Q: The target is a radical SAM protein from Proteiniclasticum, possibly just one domain of it, and the binder is a nanobody. Both are numbered sequentially along the chains shown.
Target sequence: MPKYKKIYMEITSACNLSCSFCPEIKRPKSFLSVEEFERRLQEIRPYTDYIYLHVKGEPLLHPALEKLLDLCMENKIQVNLTTNGTLLSKHQEMLLRKPALRQVNFSLHSLDGNEEERDKGSYMRTILDFAKEASQKGRPIVSLRFWNIDPSDLLSLDARKNRALLEMIEEEFHLDHPILEKVQPGRGLKLAEGIYINQDHEF
Starting binder sequence: QVQLQESGGGLVQAGGSLRLSCAVSGIIFSKLHMYWYRQAPGKQRELVAIILSTGSIAYADSAKGRFTISRDNTKNTVYLQMDNLKPEDTAVYYCNAERAFLEYWGQGTQVTVSS
How does the starting design sit?

A: First, a caution: the structures and binding effects here are all computed, and plausible as they may be, none has been measured. In the model, the nanobody lies mainly against target helix residues, among them E117, K120, R160, R163, E167, M168 and E171, with the loop residues L154 and L155 at one edge. From the binder's CDR3, F101 rests against the target's E117, K120, G121, A164, L165 and M168. R99 forms salt bridges with E167 and E171, E103 forms one with R160, and N96 hydrogen-bonds to R160. The binder's L47, I50 and A58 cover the two loop leucines. In CDR1, H33 contacts R163 and E167, while Y35 contacts R160 and R163. This design is the first parent.

Q: Take CDR2 and CDR3 together. Does L52F with E103S weaken binding?

A: Yes, by a large margin in the predictions. In the parent, L52 rests on the target's R163, and E103 pairs with R160 while sitting near the like-charged E117. The variant has no reliably modelled pose, so its new contacts can't be read. A likely factor is that serine has no charge to offer R160, though the bulkier F52 could matter too. The parent stays.

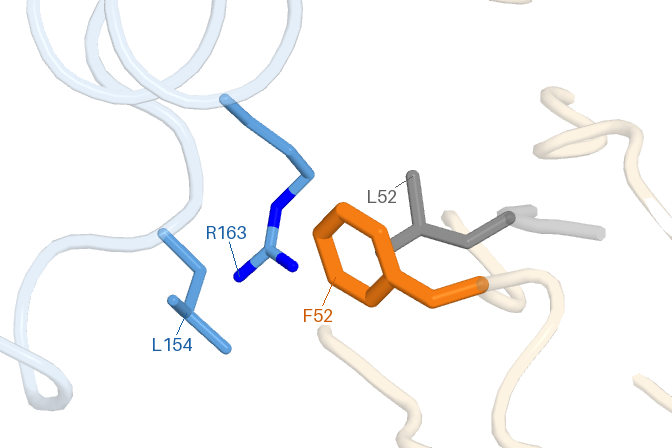
L52F, with the old side chain in gray, the new one in orange and the target's L154 and R163 in blue. These views use one predicted model apiece and draw its polar contacts as dashes; the text goes by what most predictions agree on, which may be fewer bonds.

Q: What's the predicted binding outcome of H33Y plus A100I?

A: A large reduction. The parent's H33 touches the target's R163 and E167 and hydrogen-bonds to E167; A100, in CDR3, sits against E167 and M168. The model can't place this variant with confidence. Both new side chains are larger, so crowding is a reasonable guess, but the two substitutions can't be separated. The parent is unchanged.

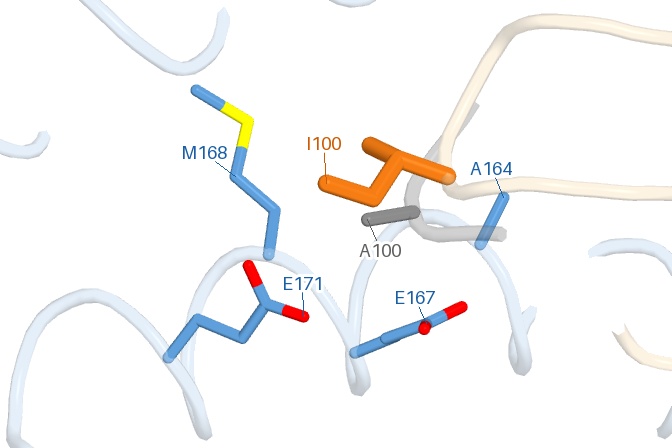
A100I beside the target's A164, E167, M168 and E171.

Q: Would the H33K, A58Y, F101V variant hurt the binder's grip on the target?

A: Yes, it is predicted to weaken binding greatly. H33 contacts R163 and E167, A58 covers the loop leucines L154 and L155, and F101 spans the target's E117, K120, G121, A164, L165 and M168. No dependable pose emerges for the variant. Valine is much smaller than phenylalanine, so lost coverage at 101 may contribute, alongside the other two changes. The parent carries on.

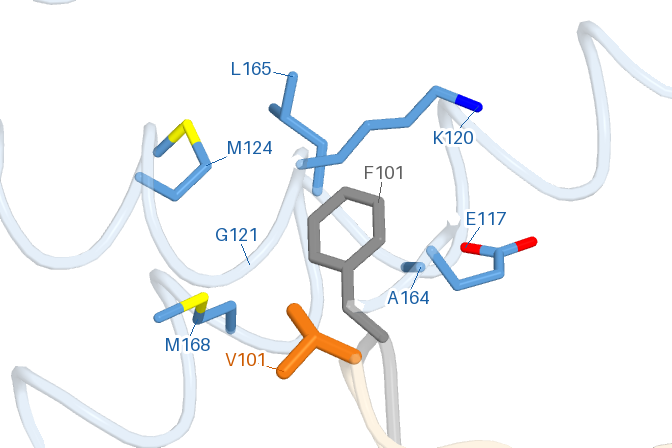
F101V, laid onto the earlier design's pose, near the target's E117, K120, G121, M124, A164, L165 and M168.

Q: Quick q: does H33N with E103D make the binder bind the target better?

A: No, predicted binding stays about the same. N33 keeps the hydrogen bond to the target's E167 but gives up H33's packing on R163 and E167. D103 keeps the salt bridge with R160, and the binder's R99 gains one with E170. Both replacements probably work because they preserve the polar or charged character of the originals. With no clear gain, neither is carried forward.

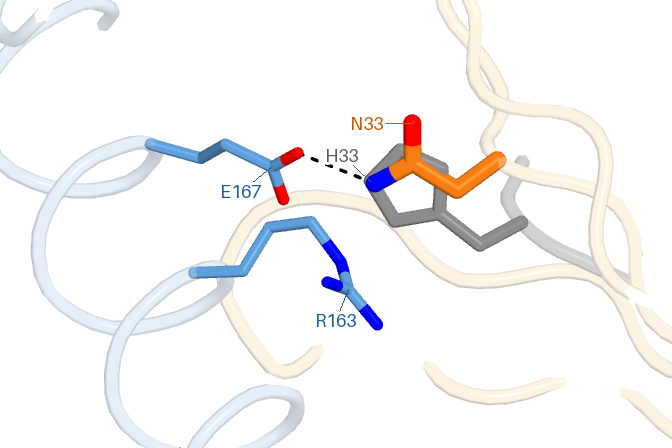
H33N next to the target's R163 and E167.

Q: Would H33Y combined with A100T tighten or loosen the grip on the target?

A: Loosen it, and strongly, according to the predictions. The parent's H33 hydrogen-bonds to the target's E167, and A100 rests on E167 and M168. Again the variant lacks a trustworthy pose. Threonine is polar and larger than alanine, which may suit the spot beside M168 poorly, but Y33 could equally be responsible. The parent stays.

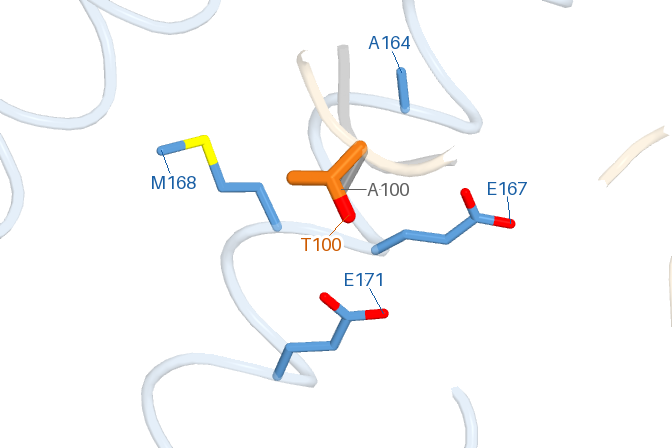
A100T, laid onto the earlier design's pose, near the target's A164, E167, M168 and E171.

Q: Now two conservative swaps in CDR2. Does L52I with I57L weaken binding?

A: No, binding looks unaffected in the predictions. I52 still packs against the target's R163, and L57 makes only the same marginal contact with L154 as I57 did. The binder's I50 loses its packing on L155, without a visible penalty. Leucine and isoleucine are close in size and greasiness, which probably explains the tie. The parent keeps its original residues.

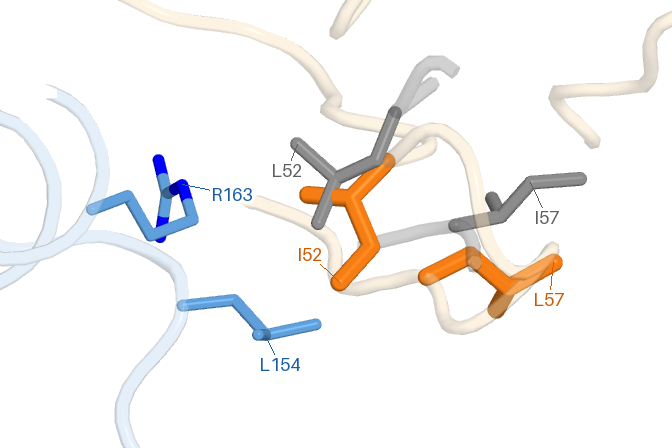
L52I and I57L, with the target's L154 and R163.

Q: What's the predicted outcome of N96W and F101R, both in CDR3?

A: A large reduction. N96 hydrogen-bonds to the target's R160 in the parent, and F101 covers a surface that includes A164, L165 and M168. The variant can't be posed reliably. Arginine puts a positive charge where an aromatic ring met largely nonpolar residues, with K120 nearby, so a poor match there is plausible. W96 may also do harm. The parent is kept.

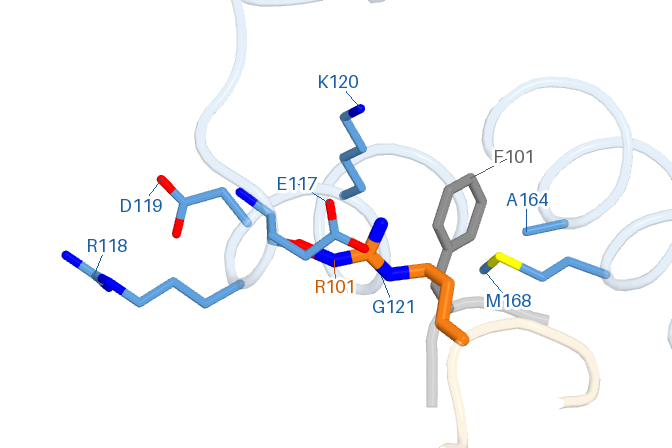
F101R near the target's E117, R118, D119, K120, G121, A164 and M168.

Q: Would the Y35F, Y59W, F101Y variant hurt the binder's grip on the target?

A: Yes, it is expected to weaken binding severely. Y35 packs on the target's R160 and hydrogen-bonds to R163, Y59 only grazes L155, and F101 is the broad CDR3 contact. The model finds no convincing arrangement for the variant. F35 lacks the hydroxyl that makes Y35 polar, and Y101 adds one beside nonpolar residues; either could contribute. The parent remains.

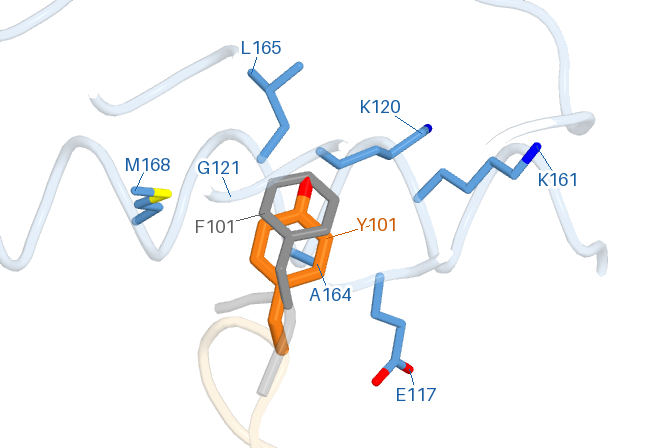
F101Y near the target's E117, K120, G121, K161, A164, L165 and M168.

Q: Quick q: does I57V with E103Y make the binder bind the target better?

A: No, it is predicted to bind far worse. I57 has only slight contact with the target's L154, whereas E103 holds a salt bridge to R160. The variant's pose is too uncertain to interpret. Tyrosine is uncharged and can't replace that salt bridge, which makes E103Y the likelier problem, though this pairing doesn't prove it. The parent stands.

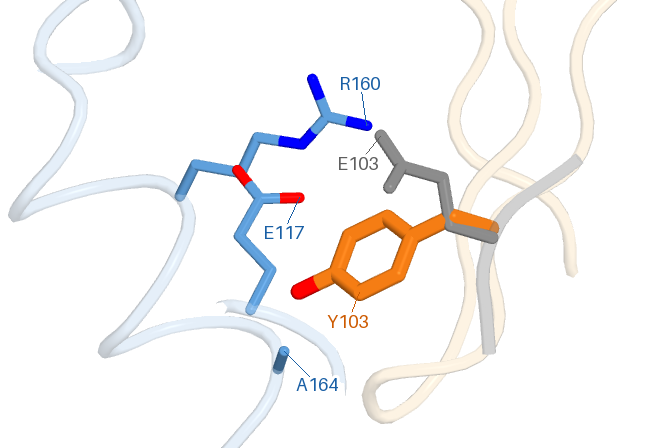
E103Y beside the target's E117, R160 and A164.

Q: Back to CDR1. Would K31R with H33N tighten or loosen the grip on the target?

A: Tighten it, by a plain margin in the predictions. K31 makes no lasting contact in the parent, while R31 forms a salt bridge with the target's E171. N33 keeps the hydrogen bond to E167, without H33's packing. Elsewhere, the binder's E98 gains a salt bridge with R160, R99 gains one with E170, and E103 no longer crowds E117. Added charge pairing is the probable reason. Both substitutions are carried forward, so the new parent has R31 and N33.

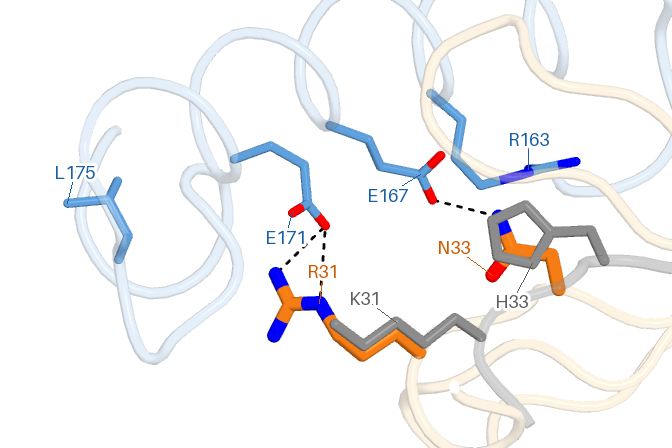
K31R and H33N near the target's R163, E167, E171 and L175.

Q: From that parent, does R31K with A58K and A100M weaken binding?

A: Yes, greatly, in the predictions. Yet K31 keeps the salt bridge with the target's E171. K58 still covers L154 and L155, and its side chain adds a hydrogen bond to the backbone of S152. M100 retains its contacts with E167 and M168, including its own backbone's hydrogen bond to E167. What disappears is E98's salt bridge with R160 and R99's with E170. Those losses may contribute, but they don't fully account for so large a drop. The parent stays.

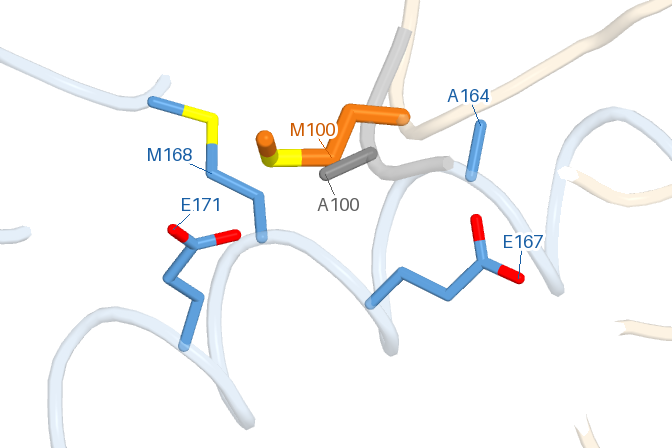
A100M near the target's A164, E167, M168 and E171.

Q: What's the predicted binding outcome of R31K, F101T and E103D?

A: A clear reduction. K31 loses the steady contact with the target's E171. T101 touches only M168, where F101 also reached K120, G121, A164 and L165. D103 keeps its salt bridge with R160, but E98 loses its own; L52 gains packing on L154. Threonine's small, partly polar side chain probably covers this surface poorly, with the R31 change a possible second cause. The parent is unchanged.

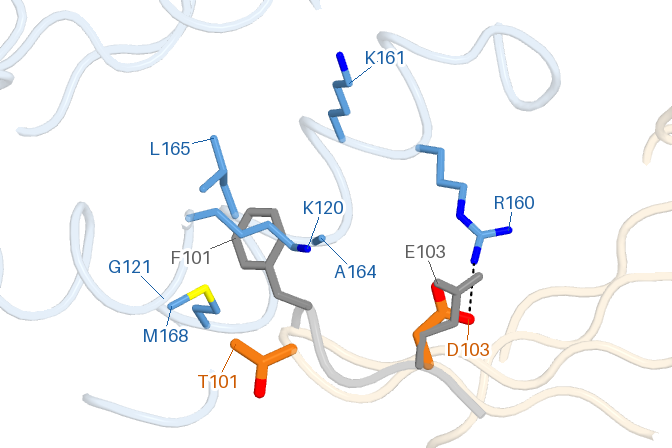
F101T and E103D near the target's K120, G121, R160, K161, A164, L165 and M168.

Q: Would the I57P, Y59V variant hurt the binder's grip on the target?

A: No, binding should hold steady. Both CDR2 positions sit at the margin: 57 just reaches the target's L154 and 59 just reaches L155, before and after the change. The binder's I50 loses its packing on L155, again at no evident cost. Side chains with so little contact probably have little to lose. With no gain predicted, the parent keeps I57 and Y59.

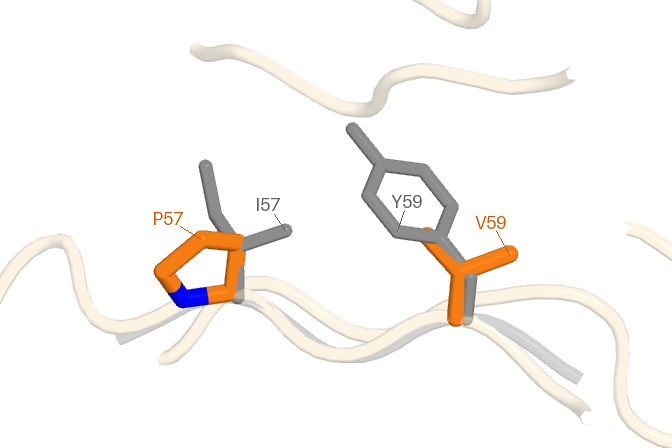
I57P and Y59V, with no target residue close enough to be drawn.

Q: Quick q: does Y59R with R99Y make the binder bind the target better?

A: No, it is predicted to bind much worse. R99 forms salt bridges with three target acids, E167, E170 and E171, while Y59 hardly meets L155. The variant yields no pose worth reading. Tyrosine carries no positive charge to answer those acids, so R99Y is the natural suspect, although Y59R changed alongside it. The parent stays.

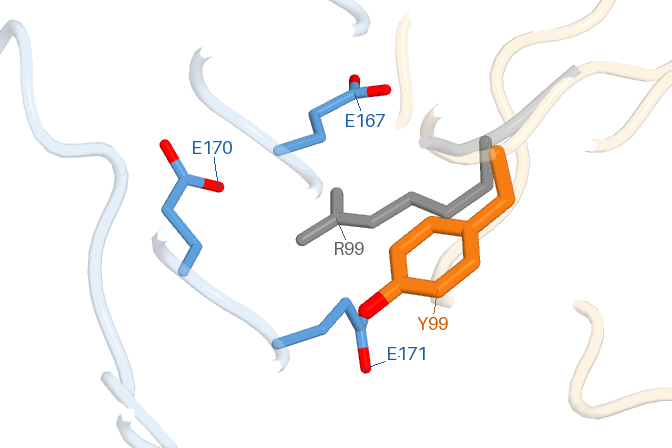
R99Y, laid onto the earlier design's pose, beside the target's E167, E170 and E171.

Q: Would A58S, N96I and F101Y together tighten or loosen the grip on the target?

A: Loosen it, plainly though not drastically, by prediction. S58 still covers the target's L154 and L155. Y101 keeps all of F101's contacts and adds M124. I96, however, loses N96's hydrogen bond to R160. Isoleucine's side chain can't form hydrogen bonds, so that is the most visible loss, but the other two substitutions aren't cleared. The parent remains.

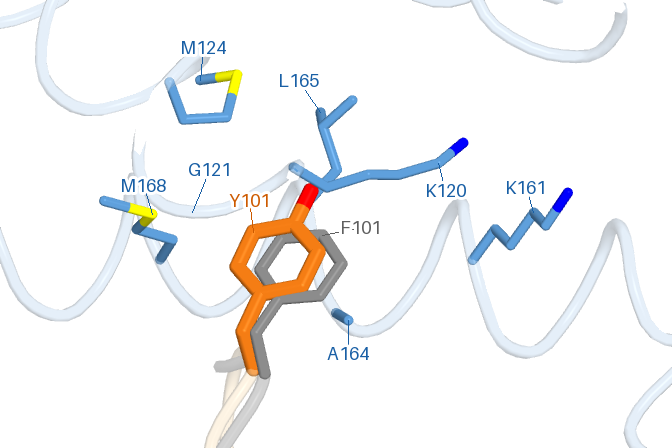
F101Y near the target's K120, G121, M124, K161, A164, L165 and M168.

Q: Does F101W with E103Y weaken binding?

A: Yes, by a wide margin in the predictions. W101 keeps contact with the target's K120, A164 and L165 and picks up K161, but loses G121 and M168. Y103 only brushes E117, and the salt bridge with R160 is gone. The binder's I50, N96 and E98 also lose contacts, with L154, R160 and R160 respectively. A larger ring at 101 and a missing charge at 103 could both be to blame. The parent holds.

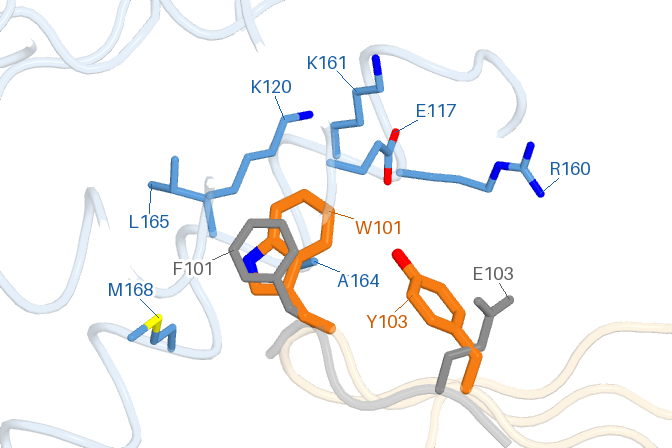
F101W and E103Y near the target's E117, K120, R160, K161, A164, L165 and M168.

Q: What's the predicted outcome of R31K plus A100G?

A: A large reduction. G100 keeps its backbone hydrogen bond to the target's E167 but loses alanine's packing on E167 and M168. K31 merely skims E171, with no salt bridge, and E98 loses its pairing with R160. Glycine has no side chain to fill the space, a probable cost, but the weakened charge contacts may matter as well. The parent stays.

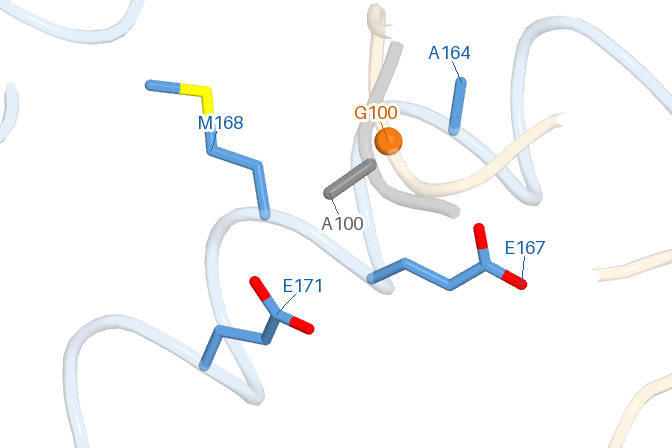
A100G near the target's A164, E167, M168 and E171.

Q: Would the S56K, Y59V, E98D variant hurt the binder's grip on the target?

A: No, it is predicted to improve it, by a plain margin. K56 has the same marginal contact with the target's L154 as S56, and V59 the same with L155. D98 keeps the salt bridge with R160 but drops E98's packing there and comes near the like-charged E167. These contacts don't explain the gain, and no single substitution can claim it. All three are carried forward.

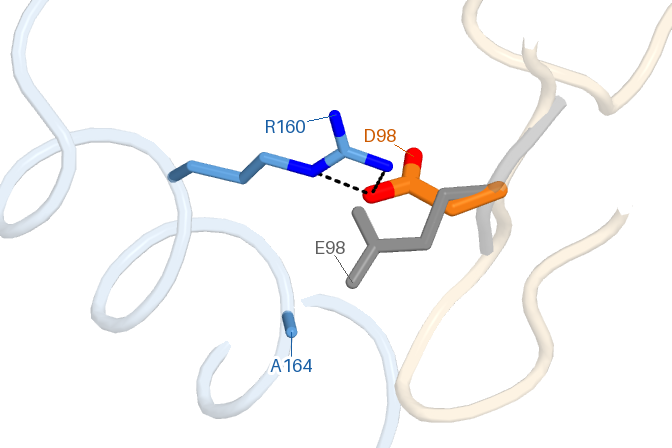
E98D near the target's R160 and A164.

Q: Which design is best overall, then?

A: This last variant, which differs from the starting design by K31R, H33N, S56K, Y59V and E98D. It is predicted to bind far better than the start, with moderate confidence in the modelled interface.
Final binder sequence: QVQLQESGGGLVQAGGSLRLSCAVSGIIFSRLNMYWYRQAPGKQRELVAIILSTGKIAVADSAKGRFTISRDNTKNTVYLQMDNLKPEDTAVYYCNADRAFLEYWGQGTQVTVSS

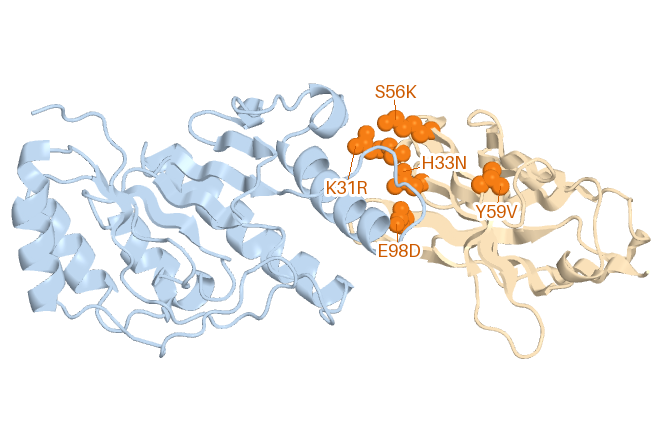
The whole final complex, with the target in pale blue, the binder in pale orange and the changed side chains as orange spheres.

Q: So what does this target want from a binder?

A: The predictions favor matching its charges around a nonpolar center. The target's E167, E170 and E171 call for positive side chains: keep R99, and prefer arginine at 31, since every variant returning to K31 does worse, albeit with other changes. R160 calls for acids at 98 and 103. Aspartate appears at 98 in the best design and keeps the salt bridge at 103, while the variants with serine or tyrosine at 103 all fall far behind.

At the center, A164, L165 and M168 favor phenylalanine at 101. Valine, threonine, arginine, tyrosine and tryptophan all appear only in losing variants, though never alone. Next to it, keep the small A100; isoleucine, threonine, methionine and glycine share that record. Polar N96 and Y35 also look worth keeping for R160 and R163, and asparagine serves at 33, where tyrosine and lysine appear only in losing variants.

At the loop leucines, L154 and L155, keep the nonpolar L47, I50 and A58. Position 52 accepts isoleucine, but its one trial with phenylalanine fails in company. Positions 57 and 59 touch little and tolerate some nonpolar swaps, so they are freer ground for changes. Above all, avoid removing a charge that has a partner, or putting charge, extra bulk or a much smaller side chain at 101.